A tryptophan on a helix of DNA primase marks this binding site, with valine, leucine and phenylalanine beside it and many basic residues around them.

Target sequence: MSNEWLALAQQLPVGGHAKHPHYCGDGRPLVVFHNETKWSAYCHRCGNFPPVFKPLPTLQERVEAAERERQVEQAVAVDTRPPQPAVYDMAEWPLEARVWLFKAGLSHDEVSRSGAYFHPPTRRVVFPVFEDGRLTFWQARRIFGTTAAKYLSQPGGRESTLPLFGGGSSIVLVEDLLSAYKIGTAGCKSLCLMGTKLLPIARAYLIKNPQPVGIWLDPDGPGRNAAAEIKNQLLMFGIESFDICTERDPKFHSKSEIRNVIGRIPVANDAKSEGLRQAASSGELASIGSTDRDHHHGLR

Starting minibinder, 75 residues: MSEFERLAELVAADDDESFIQDFLDVLKDLLGSGVSPEEIIAQLREIFERRPGISPEDIEDKLDFVDRVLDDFFG

Computed backbone of the complex, before any changes:
């Protein structure tokens, strides 16, 4: 087992990676990784190296680690302040946390603008909510494993926050912050429910700020039931809403697909609404606007 | 199934939790075999373009995701 790369990998925090010089040539072709269960490396010129696996923990070690993890998680869960320390520089995040956000289709700049950061003690990405530049809520999302709670949220904060993103003539209700933020980056208006219930603060907002409402919850049994309940609640206040039913969670749609889906929300009877609907459906205008290509194709 | 076809399946999957380690492992294997980032993108584009029902915009979004991850390895 070679130590040429192992010591470099062991210097990293768990989830980290780094580029290094290698004796095979110029540059930094050696890439090393520190994973939860192993250290690994490859070189762009030399190929893959056999990984070095960490020792399996004893039962006592697993119990003690689980206890420590539970204590840190509990401390975060009861504190109203956002978790510290905060790692804002994505280059210092575990690659897994970056991949999670990139899979949602967010750019580096979009992640930076969200104010999201990595919390090393819990290995979570913390997503802040700002209203008029003031922090009103935070939610910490699990990146590793499946045994801890998926989310830890600011205690009591859900009842006093309005996670609104983007802008537009319609507003769409979604379950999670990542979906809501992504819809905002697509140039549409979203309100995150932080779950499947329409809380009083969100309901009051919709009553006070009438606009066409879409309900776009996750396409599972609880989401489908919640969408029907929210639609009925809104109707009791004279608010018609459109249940958006897709095969996939909102965040799995491209920004173009998001704009198309939201463009289907019915609006009150006027020519202005028809004009906006025609413009939204003119994703076909991009193909119409390719007149040179169409003229060449027609000549064939 | 080739590693490119496996990568395409992981990229196309509607999963933002369990796919991450498998996806990174396949990428590391390809890069360690001397496959360039440009070739990874080209192979994925070819696979997605053969697939019925995937729009050009969806293909570009999937490739943009992969390109961002590759930039982390090489940038």
């Amino acid at each position: 087992m070679s130590n040429e790369w192992l010591a470099l990998a062991q210097q990293l925090p768990v989830g980290g990676h780094a580029k290094h010089p290698h004796y095979c040539g110029d540059g930094r072709p050696l890439v090393v990784f520190h994973n939860e269960t192993k250290w690994s490396a490859y070189c762009h010129r030399c190929g893959n190296f056999p990984p070095v696996f960490k020792p399996l923990p004893t039962l006592q070690e697993r119990v003690e680690a689980a206890e420590r993890e539970r204590q840190v998680e509990q401390a975060v869960a009861v504190d109203t302040r956002p978790p510290q320390p905060a790692v804002y520089d994505m280059a210092e995040w575990p690659l897994e946390a970056r991949v999670w956000l990139f899979k949602a289709g967010l750019s580096h700049d979009e992640v930076s603008r969200s104010g999201a950061y990595f919390h090393p003690p819990t290995r979570r990405v913390v997503f802040p909510v700002f209203e008029d530049g003031r922090l009103t809520f935070w939610q910490a999302r699990r990146i590793f494993g499946t045994t801890a709670a998926k989310y830890l949220s600011q205690p009591g904060g859900r009842e006093s926050t309005l996670p609104l993103f983007g802008g537009g003539s319609s507003i769409v209700l979604v379950e999670d912050l990542l979906s809501a933020y992504k819809i905002g980056t697509a140039g549409c208006k979203s309100l995150c429910l932080m779950g499947t219930k329409l809380l009083p603060i969100a309901r009051a907002y919709l009553i006070k700020n009438p606009q066409p409402v879409g309900i776009w919850l996750d396409p599972d049994g609880p989401g489908r039931n919640a969408a029907a309940e929210i639609k009925n609640q809104l109707l009791m206040f004279g608010i018609e809403s459109f249940d958006i039913c897709t095969e996939r969670d909102p965040k799995f749609h491209s920004k173009s697909e998001i704009r198309n889906v939201i463009g289907r929300i019915p609006v009150a009877n006027d020519a202005k609404s028809e004009g906006l609907r025609q413009a939204a459906s003119s994703g076909e205008l991009a193909s119409i606007g390719s007149t040179d290509r169409d003229h060449h194709h027609g000549l064939r | 199934m080739s590693e490119f076809e496996r990568l395409a399946e992981l990229v196309a999957a509607d999963d933002d939790e369990s796919f991450i380690q498998d996806f990174l492992d396949v990428l590391k294997d390809l890069l360690g075999s001397g496959v360039s980032p440009e070739e990874i993108i080209a192979q994925l584009r070819e696979i997605f373009e053969r697939r019925p029902g995937i729009s050009p915009e969806d293909i570009e979004d999937k490739l943009d995701f992969v390109d961002r991850v590759l930039d982390d390895f090489f940038g």

The binder lays helices 2 and 4 against the hydrophobic patch, while an acidic loop ahead of helix 2 meets target lysines and arginines. All structures and effects here come from computation, with none measured by experiment. Each step mutates the reference, meaning the best design so far.

## Step 1: positions 15 and 57

Mutating binder aspartate 15 to serine and glutamate 57 to leucine makes predicted affinity fall sharply. In the acidic loop, Asp15 hydrogen-bonds through its backbone to target Lys103, whereas Ser15 has no lasting partner. Position 57, on helix 4, only grazes target Ser256 with either side chain. The loop therefore seems the likelier cause, although the mutations are not separated. Neither is kept.

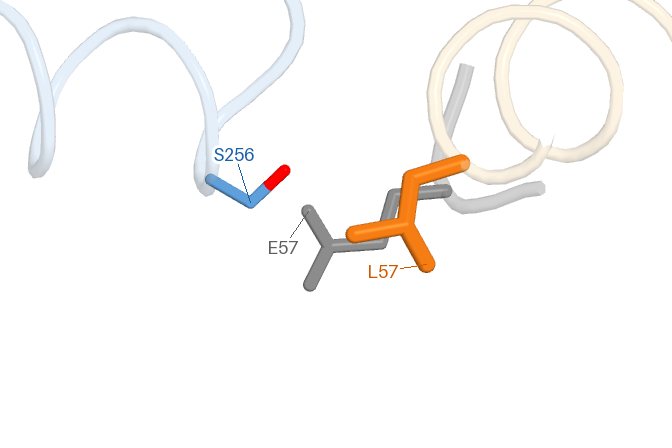
Glutamate 57 to leucine beside target Ser256, with the old side chain gray, the new one orange and the target blue. Throughout, dashed lines are the polar contacts of just the one model drawn; only those that persist from model to model count as bonds in the text.

## Step 2: positions 15, 29 and 61

The binder mutations are aspartate 15 to glutamate, aspartate 29 to serine and aspartate 61 to serine. Predicted affinity decreases greatly, so the starting design remains the reference. Glu15 keeps the charge but loses the bond to target Lys103. Its loop neighbours let go too, Asp14 losing its salt bridge to target Arg248 and Asp16 its hold on target Trp100. Ser61 loosens from target Ser254, while position 29 stays marginal to target Asn48. Charge alone may be insufficient to hold this loop in place.

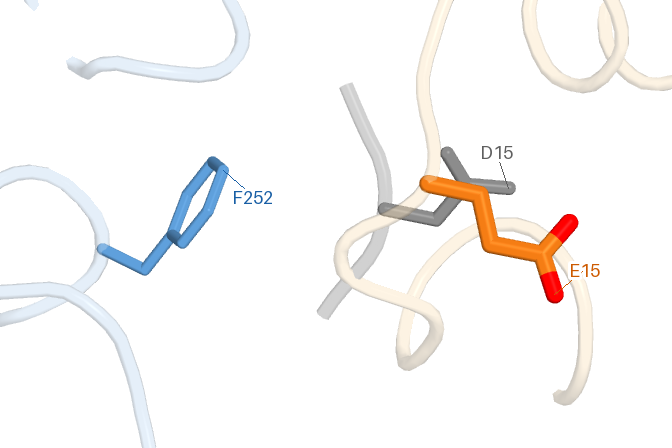
Aspartate 15 to glutamate, shown with target Phe252.

## Step 3: positions 17, 57 and 65

With binder glutamate 17 to alanine, glutamate 57 to glycine and phenylalanine 65 to tyrosine, predicted affinity falls steeply, and the set is dropped. In the reference, Glu17 pairs with target Arg142 and Lys150, and Phe65 on helix 4 rests against target Val99, Phe102 and Lys103. The mutant cannot be placed reliably, so its contacts are unknown. A buried hydroxyl, a helix-weakening glycine and lost salt bridges are all possible causes.

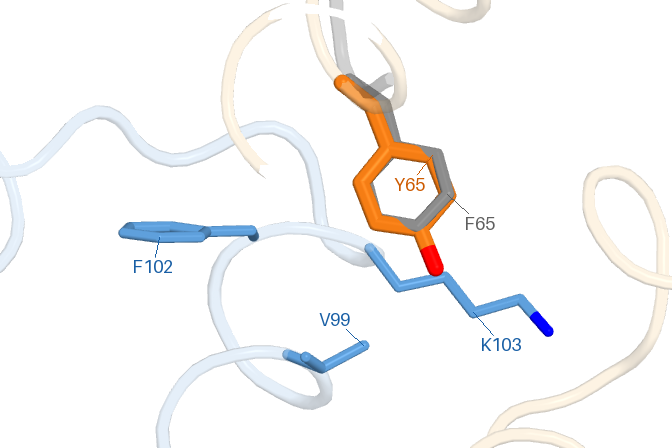
Phenylalanine 65 to tyrosine, with target Val99, Phe102 and Lys103.

## Step 4: positions 21 and 73

This step takes binder glutamine 21 to asparagine and phenylalanine 73 to isoleucine, and predicted affinity rises. On helix 2, the shorter amide of Asn21 turns a glancing contact with target Asn35 into a hydrogen bond. Near the end of helix 4, Ile73 stays against target Phe33 but gives up target Leu95 and Lys19. Binder Asp25 gains a salt bridge to target Lys38, and binder Asp29 a backbone bond to target Asn48, suggesting that helix 2 sits better. Both mutations enter the reference and share the credit.

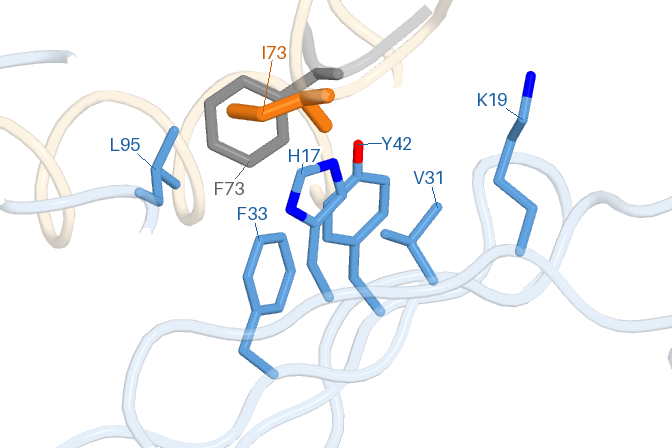
Phenylalanine 73 to isoleucine among target Lys19, Phe33, Tyr42 and Leu95.

## Step 5: position 15

Binder aspartate 15 to tyrosine, made alone, brings a large decrease in predicted affinity and is discarded. Asp15 now only brushes target Lys103 and Phe252, while the tyrosine ring lies against both and against target Trp100. However, binder Ile20 loses that tryptophan, and binder Asn21 loses its hydrogen bond. The ring may displace more useful contacts. Since serine and glutamate also appear in losing designs, the loop may depend on aspartate's particular length and charge.

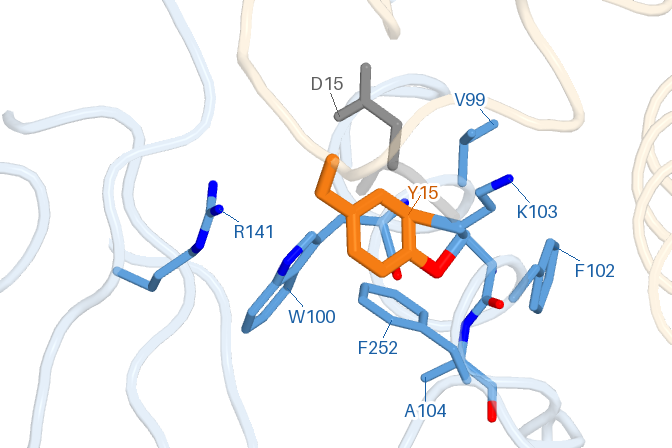
Aspartate 15 to tyrosine near target Trp100, Lys103, Arg141 and Phe252.

## Step 6: position 72

On mutation of binder aspartate 72 to alanine, predicted affinity increases, giving a new reference. Asp72 on helix 4 touches target Arg98 and Phe102 and forms a salt bridge with the arginine. Ala72 retains only the backbone hydrogen bond to target His17, so the contacts do not explain the gain. Perhaps stripping water from the carboxylate costs more than the salt bridge returns, or alanine steadies the helix.

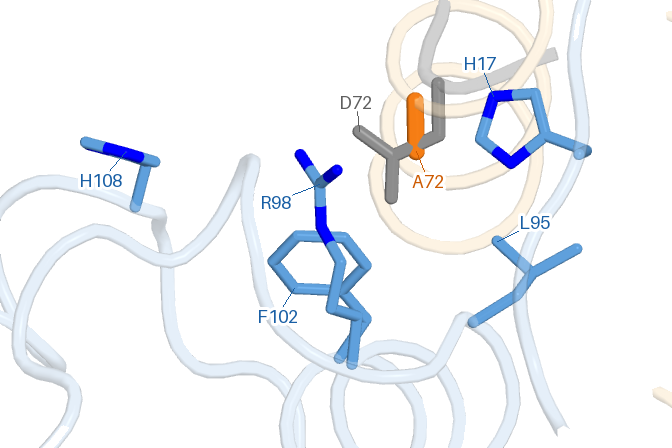
Aspartate 72 to alanine, with target His17, Arg98 and Phe102.

## Step 7: position 28

Binder lysine 28 to leucine leaves predicted affinity about the same, and the reference keeps lysine. Either side chain reaches from helix 2 to target Phe33, which suggests that lysine's hydrocarbon stem already supplies what leucine offers. Elsewhere, binder Asp15 gains a salt bridge to target Arg141, while hydrogen bonds to target Asn35 and Asn48 disappear.

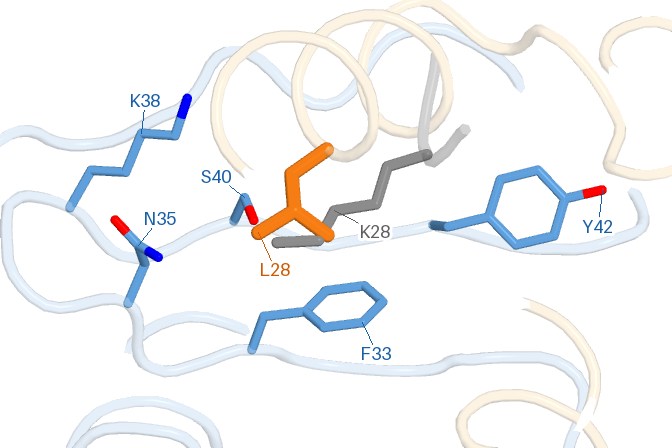
Lysine 28 to leucine beside target Phe33, Ser40 and Tyr42.

## Step 8: positions 12, 68 and 73

Binder alanine 12 to leucine, arginine 68 to lysine and isoleucine 73 to leucine come together. Predicted affinity falls a long way, and none is retained. Leu12 on helix 1 hardly reaches the target. On helix 4, Lys68 holds target Phe102 but loses Ser107, and Leu73 keeps the reference's current packing against target Phe33 and Leu95 but loses a backbone bond to His17. Binder Asn21 also loses its hydrogen bond. Small changes in shape may add up, but no single culprit emerges.

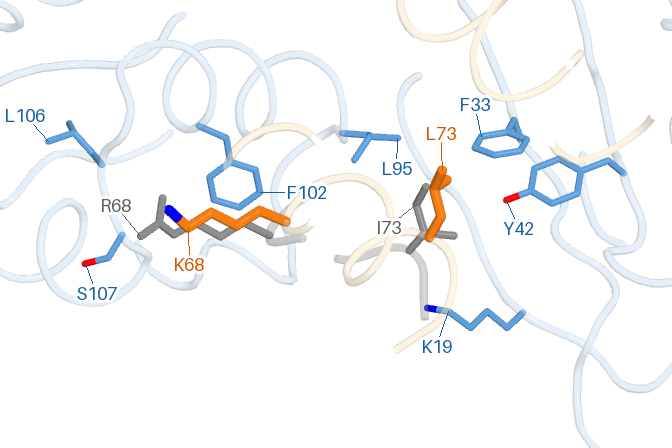
Isoleucine 73 to leucine and arginine 68 to lysine, with target Phe33, Leu95, Phe102 and Ser107.

## Step 9: positions 61, 68 and 72

Along binder helix 4, the mutations are aspartate 61 to serine, arginine 68 to lysine and alanine 72 to serine. Predicted affinity decreases and the reference stands. Each position keeps its target partners: Ser254 for 61, Phe102 and Ser107 for 68, and His17 for 72. The contacts offer no explanation, though two serines could make the helix less stable.

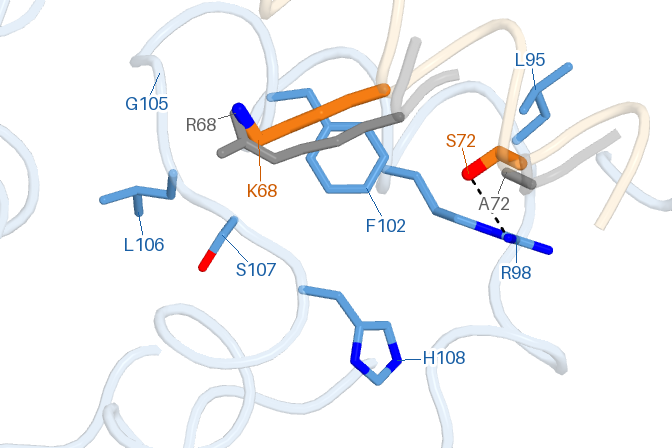
Arginine 68 to lysine and alanine 72 to serine near target Arg98, Phe102 and Ser107.

## Step 10: position 68

After binder arginine 68 to tryptophan, predicted affinity decreases sharply, so arginine stays. Where Arg68 lies along target Phe102 and Ser107, the indole meets target Arg98, Val99 and Phe102, and the binder shifts. On binder helix 2, Ile20, Asn21 and Asp25 lose their links to target Val99, Asn35 and Lys38, respectively. New contacts form, but the rigid ring apparently fits at the expense of the wider interface.

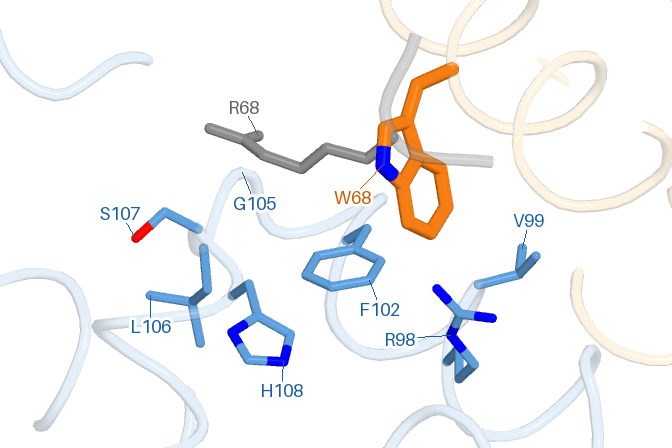
Arginine 68 to tryptophan among target Arg98, Val99, Phe102 and Ser107.

## Step 11: positions 17, 29 and 74

This step combines binder glutamate 17 to isoleucine, aspartate 29 to serine and phenylalanine 74 to leucine. Predicted affinity rises, and all three join the reference. In the loop, Glu17 rests on target Thr146, whereas Ile17 settles against target Trp100 and Arg141. Ser29 and Leu74 preserve backbone bonds to target Asn48 and Lys19, though Leu74 no longer reaches target His44. Nonpolar cover for the tryptophan is a plausible source of the gain, but it is not tested alone.

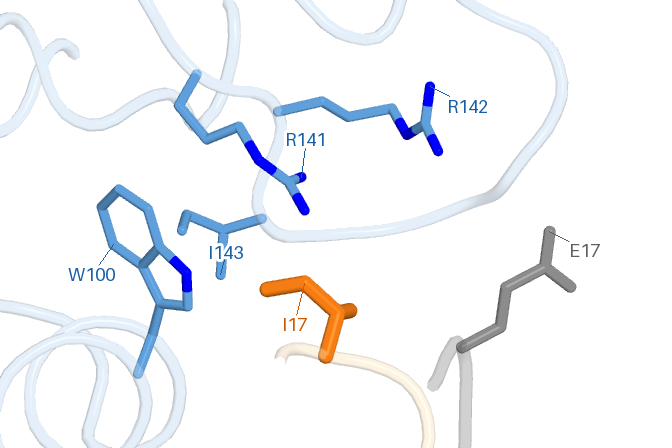
Glutamate 17 to isoleucine near target Trp100 and Arg141, with the old binder laid onto the new pose.

## Step 12: positions 17, 19 and 58

With binder isoleucine 17 to threonine, phenylalanine 19 to serine and aspartate 58 to serine, predicted affinity is essentially unchanged, and the reference holds. Thr17 leaves target Trp100 and Arg141, and Ser19 on helix 2 gives up target Val99 and Lys103. On helix 4, Ser58 loses a salt bridge to target Arg248 but removes a negative charge near target Glu257. That relief and new hydrogen bonds elsewhere may offset the lost packing, though the contacts alone would suggest a decline.

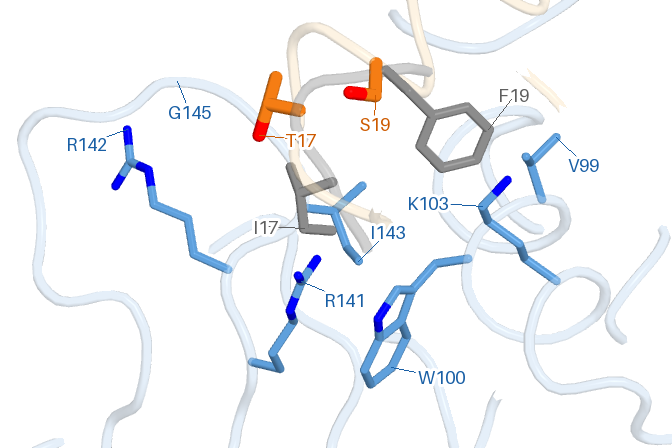
Isoleucine 17 to threonine and phenylalanine 19 to serine, with target Val99, Trp100, Lys103 and Arg141.

## Step 13: positions 68 and 69

Binder arginine 68 to lysine and valine 69 to serine leave predicted affinity roughly level and are not carried forward. Lys68 stays on target Phe102 and trades contact with Ser107 for a hydrogen bond to the backbone of target Leu106. Ser69 merely skims target Val99, where valine packs. The polar gain may balance the hydrophobic loss.

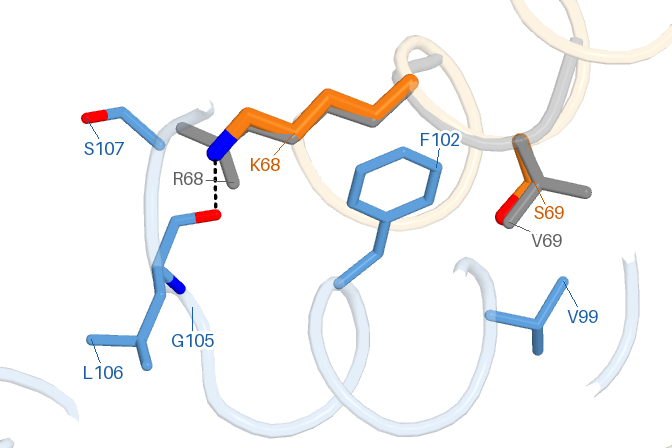
Arginine 68 to lysine and valine 69 to serine beside target Val99, Phe102 and Leu106.

## Step 14: position 28

Binder lysine 28 to glutamate reverses a charge, yet predicted affinity scarcely moves, and the mutation is set aside. Glu28 keeps target Phe33, adds Tyr42, and hydrogen-bonds to target Ser40 and the Ala41 backbone, while binder Asp16 slips off target Trp100. The new bonds may only repay the cost of removing water from the carboxylate.

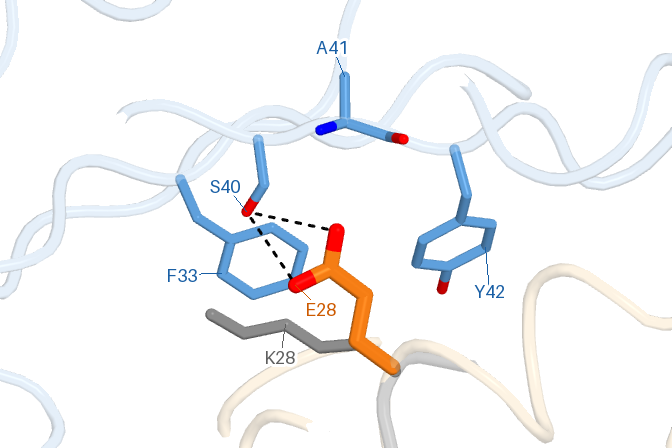
Lysine 28 to glutamate, with target Phe33, Ser40, Ala41 and Tyr42.

## The resulting design

The best design is the reference from step 11, with predicted affinity far above the start. It carries Ile17, Asn21, Ser29, Ala72, Ile73 and Leu74.

Final sequence: MSEFERLAELVAADDDISFINDFLDVLKSLLGSGVSPEEIIAQLREIFERRPGISPEDIEDKLDFVDRVLDAILG

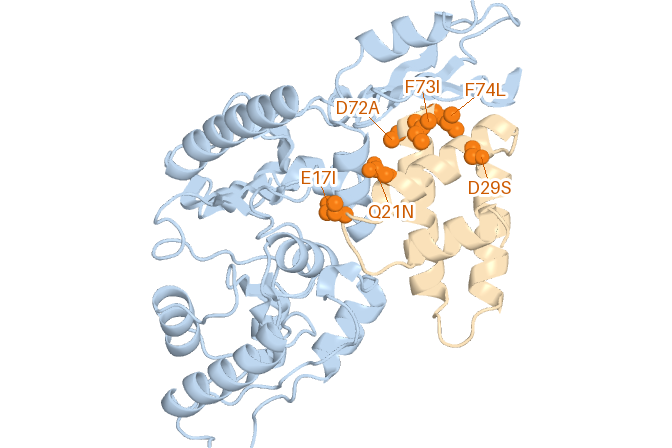
The final complex, with the target pale blue, the binder pale orange and side chains that differ from the start as orange spheres.

## What the target wants

The predictions favor a hydrophobic centre, with binder Phe19, Ile20, Phe23, Leu24, Phe65 and Val69 gathered around target Val99, although positions 19 and 69 accept serine in combination with other mutations. At its edge they favor alanine over aspartate at binder position 72. As parts of combined changes, they also favor isoleucine at 17 against target Trp100, isoleucine at 73 against target Phe33, and a short amide at 21 for target Asn35.

Around this centre, the preferred binder keeps aspartates at 14, 15 and 16, in the loop facing target Arg248, Lys103 and Arg141, and a long, flexible basic residue at 68. Binder position 28 is permissive, with lysine, leucine and glutamate all reaching target Phe33. The predictions argue against replacing binder Asp15 and against bulky aromatics at 15 or 68, where extra local packing comes with losses along helix 2.